The surface we are looking at belongs to a putative arsenate reductase (glutaredoxin) from Bacteroidota. Our minibinder covers a loop and parts of the helices on either side, where acidic side chains sit among hydrophobic ones.

Here is the target: MIKIYHNKLCSKSCAALDLLMSKHVEFNIQEYINDVPSKDEMKNLLAILKMKPLQLIRHHETIFQENFKDLILTDNEWIDVMLQHPILIERPIVVKNGQAVIGRPIENIMKLLQEF

And here is the starting binder: MEVRSVEELRRMSPGEYEALGEAYIRRYAERHGEPSRSRARRRFARALRYALFTGNFDPLFRMVAEVLQ

Predicted structure:
């Protein structure tokens, strides 16, 4: 089963969605800005991405720079920050069979699907 | 200034937070040099804002304990 964490206002996320739609595969779309992942779901995502929470955060966002830059938080606390401010979550994320990639560059998704 | 628990931090008045912030900034600059004062000020302000907004004072306590104790 394939799932994409999608932001419709993001060109890279839209390109990832278009790629998935061009394949004859079943997939689910989670528009995570409005349908925020659970804490357990985020922990699983981070585990299969092999990333620390702070690595998944979009540091250039104004809300991060103004409120969270330079804070020393635990991994759980950084996850809570992303759940409260989902714009901070890097996108797109595509999950297939217990593996996940950030769709930047889009070739990461092609490799996950075993395509170029 | 000594802070012995998260609960003590939670009960502080605005004036006590200001005093704690000044103590933190001073000690941080002693360890990291005077150019670091602005970073220390930002760190304290952000940690305090996080604590007041979320009700979770653990990050503020850990930060202050690391530098003041």

On the target, Q65 to F68 are helical, K69 to T74 form the loop, and E77 and V81 lie in the next helix. The binder faces them with helices 3 and 4 and their connecting loop. Every structure and binding effect we discuss comes from computation, with nothing measured at the bench.

Each trial changes binder residues in the best design so far, which we call the template, and is compared with it.

## Trial 1

We begin with Y17H in helix 2, and S38A and R39H in helix 3. Only R39 has a steady partner, forming a salt bridge with target D70. The variant scores level with the template, which we keep. H39 rests against D70, so this salt bridge may be dispensable.

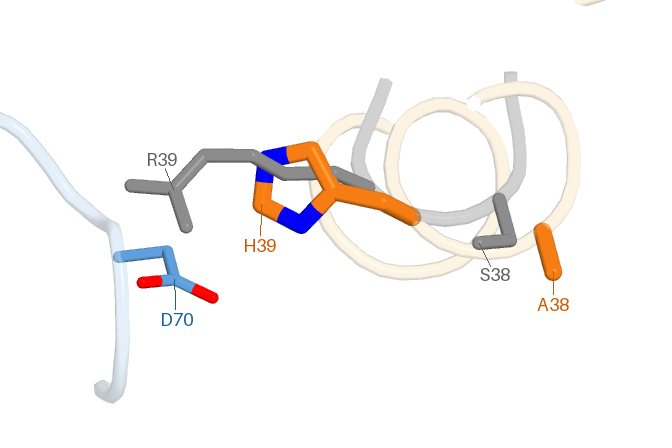
R39H and S38A near target D70, with old side chains in gray, new ones in orange and target residues in blue. Here and below, any dashes link polar atoms that lie close in one sampled model; the discussion ignores those that don't recur across predictions.

## Trial 2

Now take H32E in helix 2 and R43I in helix 3. H32 has no lasting contact, while R43 grazes target D70, L71 and I72. The modelled interface improves greatly, and this becomes the template.

I43 packs against target D70, while binder R46 gains packing with target E66, and binder Y50 with target F68. A compact side chain may let helix 3 settle better, although we cannot separate the two changes.

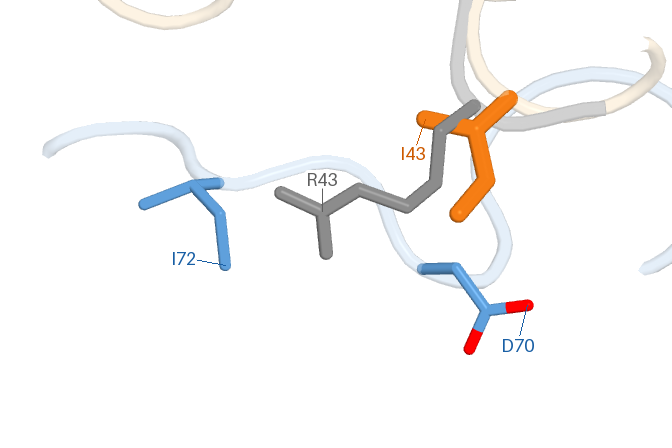
R43I beside target D70 and I72.

## Trial 3

Next come R39K and, in helix 4, D58L. R39 pairs with target D70, and D58 sits near the like charge of target E77. Predicted affinity is lower, so we keep neither. K39 hardly reaches D70, and L58 finds no steady partner. Any relief of repulsion apparently fails to cover the cost.

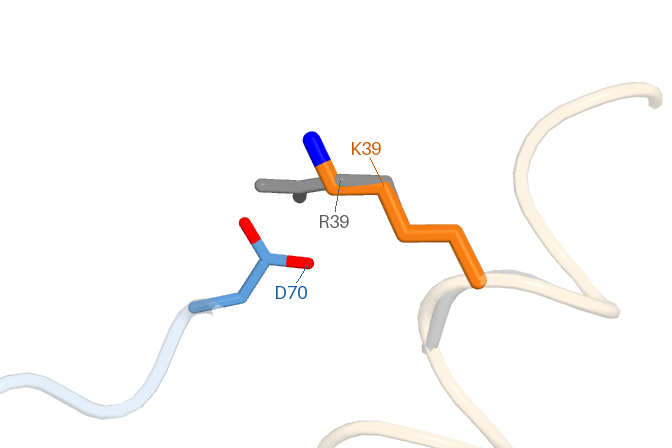
R39K beside target D70.

## Trial 4

Consider R49L and Y50W in helix 3, with N56S in the following loop. R49 hydrogen-bonds to target N67, Y50 lies against target F68 and L73, and N56 hydrogen-bonds to target E77. This scores far below the template, and the binder cannot be placed reliably. Lost hydrogen bonds or the larger ring could be responsible.

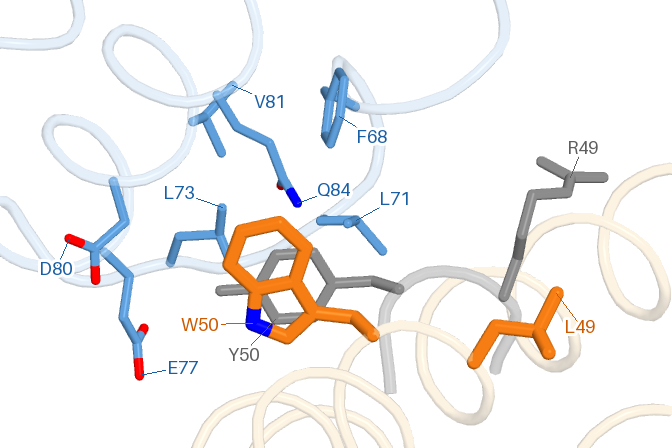
Y50W and R49L with target residues including F68, L71, L73 and E77.

## Trial 5

F53T in helix 3 and M63N in helix 4 replace hydrophobic residues that have no steady hold on the target. The pair is predicted to be advantageous, and both enter the template.

N63 nestles against target L71 and I72 and hydrogen-bonds to the I72 backbone. T53 makes no lasting contact, and binder Y50 loses its packing with target L73. An amide meeting the loop's backbone is a plausible source of the gain, though F53T may contribute.

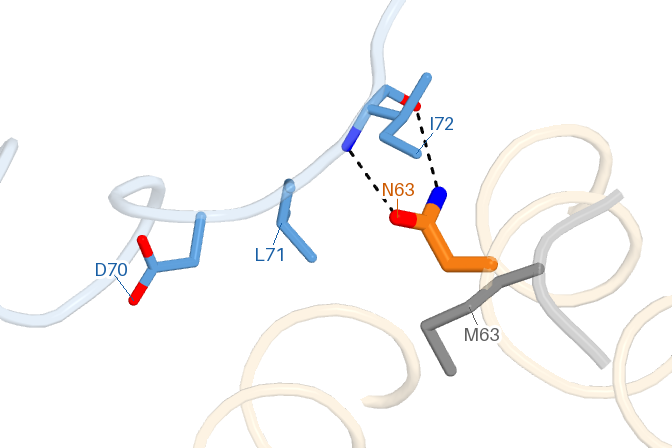
M63N beside target D70, L71 and I72.

## Trial 6

In helix 4 we now have P59K and N63L. P59 rests on target L73 and E77, while N63 holds target L71 and I72. Predicted affinity is much lower, and no dependable binding arrangement emerges. Leucine's side chain cannot hydrogen-bond, and lysine may be too long for its site; either could matter.

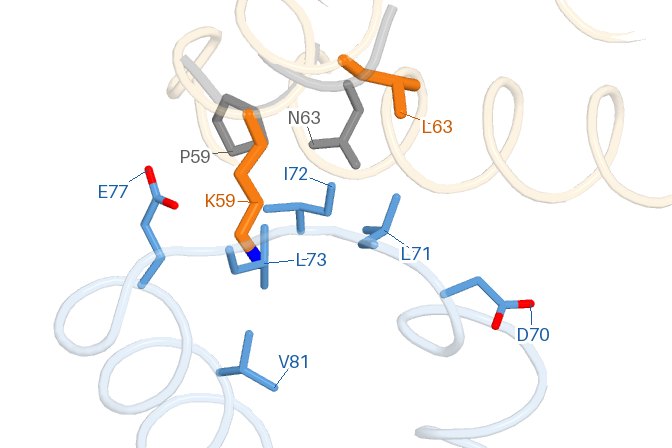
P59K and N63L laid onto the template's pose, near target L71, I72, L73 and E77.

## Trial 7

Here A47I in helix 3 joins D58K and N63F. A47 brushes target L71, D58 lies near target E77, and N63 bonds to the backbone of target I72. The modelled interface deteriorates sharply.

I47 packs against L71, but K58 only skims E77 and F63 loses hold of the loop. Binder Y50 also trades target F68 for L73. The new packing probably cannot replace what asparagine supplies.

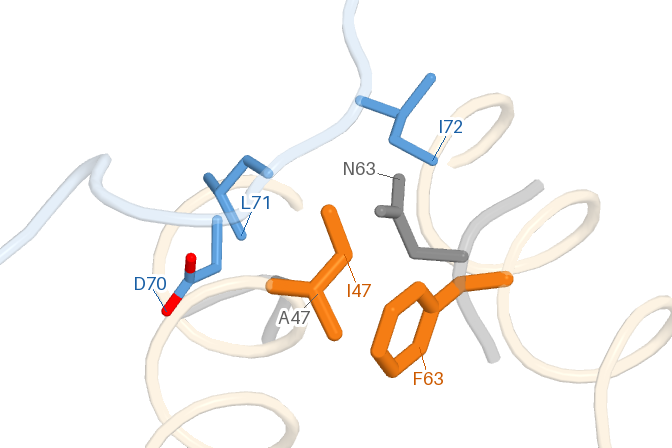
N63F and A47I beside target D70, L71 and I72.

## Trial 8

I25V in helix 2 and E66A in helix 4 alter binder residues without stable target contacts. They are predicted to be tolerated, with no gain, so the template stays. Neither new residue engages the target, which likely explains the result.

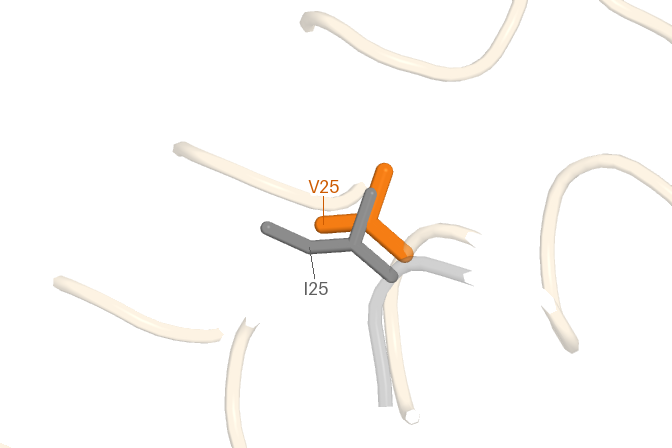
I25V, with no target residue close enough to draw.

## Trial 9

What about R62N and N63H in helix 4? Both old residues pack against target I72 and bond to its backbone, and R62 also forms a salt bridge with target E77. The variant scores below the template.

H63 preserves asparagine's contacts, whereas N62 keeps none of arginine's, and packing shifts elsewhere. That suggests the shorter, uncharged residue at 62 is the main cost.

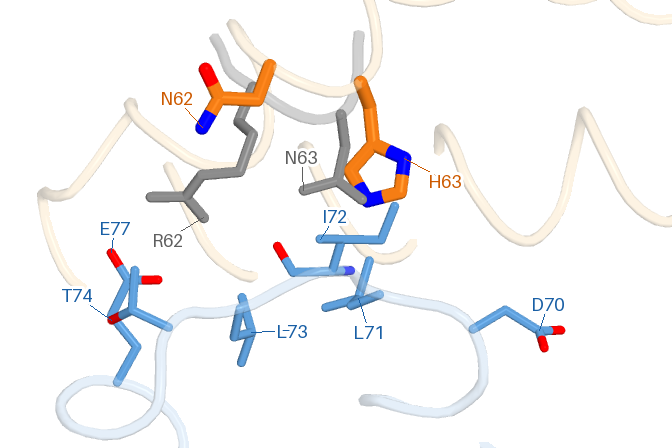
N63H and R62N alongside target D70 to T74 and E77.

## Trial 10

This trial combines P35G in helix 3 with Y50F and E66A. Of these binder residues, only Y50 has a steady contact, with target F68. Predicted affinity is essentially unchanged, and we retain the template. F50 still meets F68, so the ring seems to matter more here than its hydroxyl.

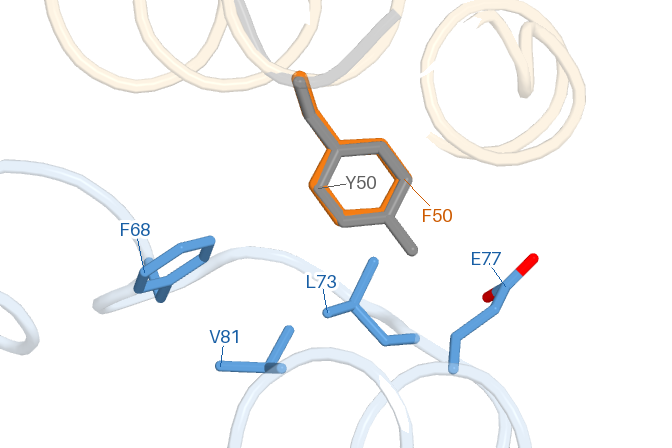
Y50F among target F68, L73, E77 and V81.

## Trial 11

Now we have A19R and Y24F in helix 2, where neither old residue engages the target, plus P59A, whose proline lies against target L73 and E77. This scores above the template, and all three changes carry forward.

R19 and F24 have no steady partners, and A59 touches proline's former partners only lightly. Meanwhile, binder R46 gains packing with target K69, binder Y50 regains target L73, and binder D58 no longer sits close to target E77. Perhaps alanine lets the helices adjust, but helix 2 could also act indirectly.

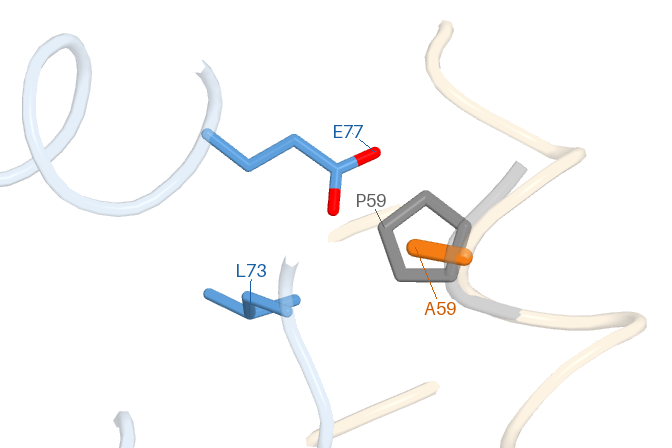
P59A beside target L73 and E77.

## Trial 12

A59Y and N63Y put tyrosines where A59 grazes target L73 and E77 and N63 grips target L71 and I72. The pair is predicted to be severely damaging, leaving the binder's position uncertain. There may simply be too little room for these rings between helix 4 and the target.

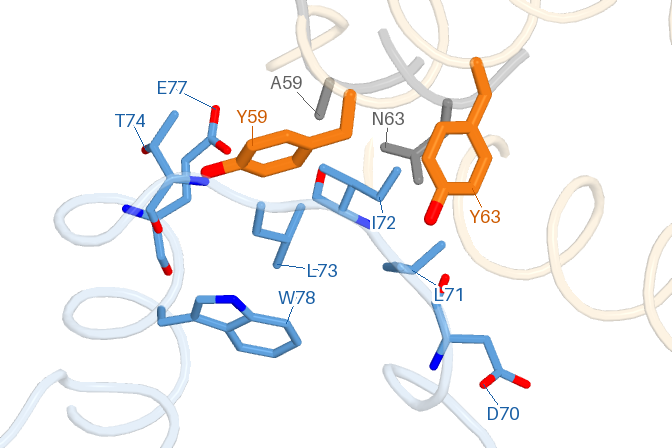
N63Y and A59Y laid onto the template's pose, near target D70 to T74, E77 and W78.

## Trial 13

We turn to R46E in helix 3, with R62Q. R46 hydrogen-bonds to the target backbone at Q65, E66 and K69, packs along that stretch and pairs with target D70. R62 links target I72 and E77.

Predicted affinity is far lower, with no trustworthy pose to inspect. Both changes remove positive charge facing acidic residues, and glutamate cannot donate arginine's hydrogen bonds, which could explain the loss.

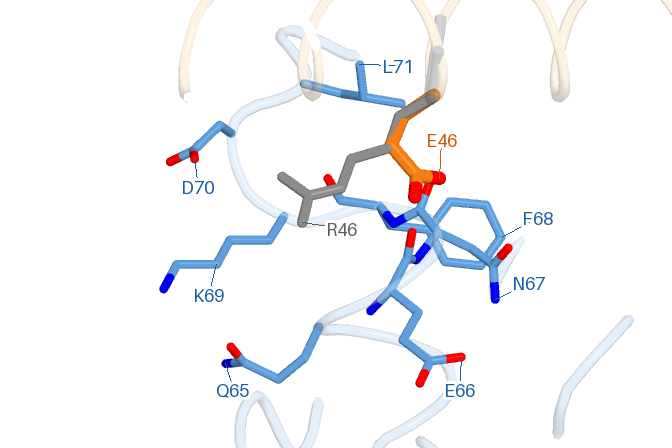
R46E laid onto the template's pose, beside target Q65 to L71.

## Trial 14

Take I43R, N56H and R62K together. I43 rests on target D70, N56 bonds to target E77, and R62 holds target I72 and E77. The modelled interface deteriorates greatly.

R43 keeps the packing and bonds to the D70 backbone, but binder R46 loses its salt bridge there. H56 only brushes target E77 and D80. K62 keeps the packing and salt bridge without the I72 backbone bond, and binder N63 loses target L71. Preserving charge at 62 seems insufficient when these contacts are disturbed.

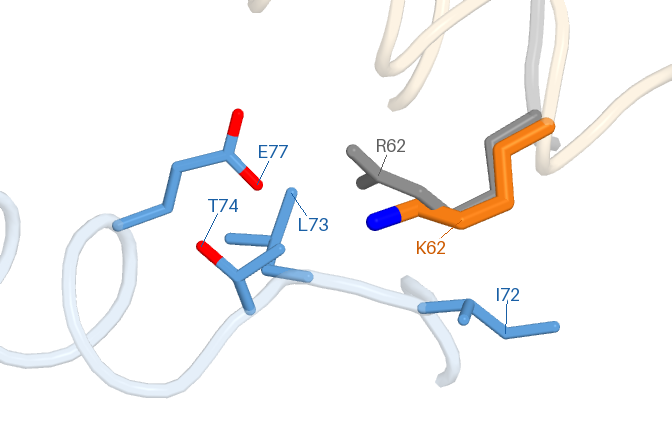
R62K beside target I72, L73, T74 and E77.

## Trial 15

Here the changes are I43N, R46Q and R62W. On the target, I43 contacts D70, R46 reaches along the stretch from Q65 to L71, and R62 engages I72 and E77. The variant scores far below the template and has no convincing placement. Losing both arginines is a likely reason, though I43N may add to it.

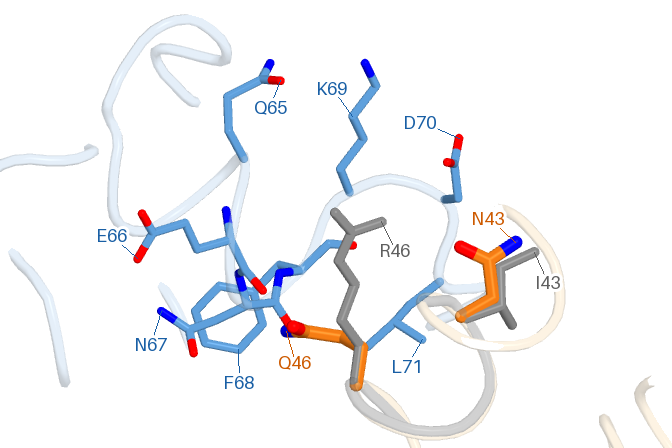
R46Q and I43N laid onto the template's pose, beside target Q65 to L71.

## Trial 16

Y50F now comes with R62V. Y50 lies against target F68 and L73, while R62 bonds to target I72 and E77. The combination is predicted to be strongly damaging.

The binder shifts: F50 merely grazes E77, V62 retains only packing with I72, and binder R46 loses packing with target K69. Since Y50F is tolerated on an earlier template, suspicion falls on the missing polar contacts at 62.

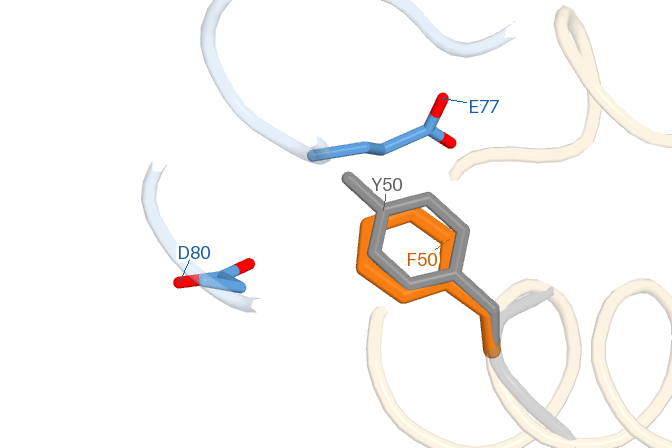
Y50F near target E77 and D80, with the old binder laid onto the new pose.

## What this target wants

Our best design carries H32E and R43I, F53T and M63N, and A19R, Y24F and P59A. It scores far above the start, and its interface is predicted with confidence.

Here is its sequence: MEVRSVEELRRMSPGEYERLGEAFIRRYAEREGEPSRSRARRIFARALRYALTTGNFDALFRNVAEVLQ

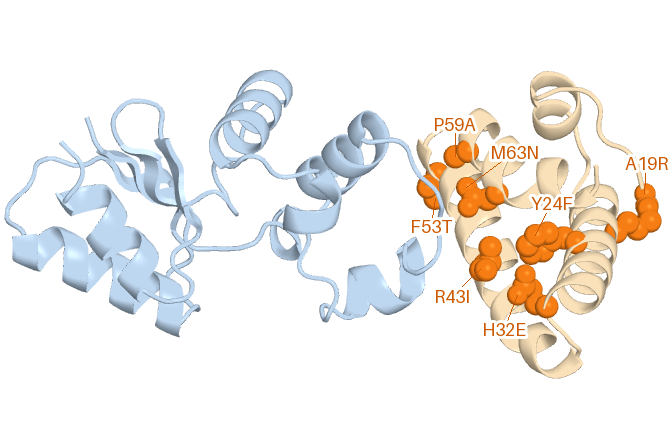
The whole final complex, with the target in pale blue, the binder in pale orange and side chains that differ from the start as orange spheres.

So what do the predictions favor? Chiefly, they favor side chains that hydrogen-bond to the target's backbone while packing against it. Binder R46 and R62 do this and also pair with target D70 and E77, respectively, while binder N63 fits a small amide against target L71 and I72.

Around them, the favored binder has isoleucine at 43, an aromatic ring at 50 facing target F68 and L73, and a small residue at 59. Binder R39, R49 and N56 add polar contacts with target D70, N67 and E77, respectively, though histidine appears tolerated at 39.

The predictions argue against replacing the arginines at 46 and 62, putting large side chains at 59, or putting leucine, phenylalanine or tyrosine at 63. Because the changes come in groups, each preference is an inference. Together they suggest keeping the backbone hydrogen bonds and charge pairs, and avoiding hydrophobic bulk that comes at their expense.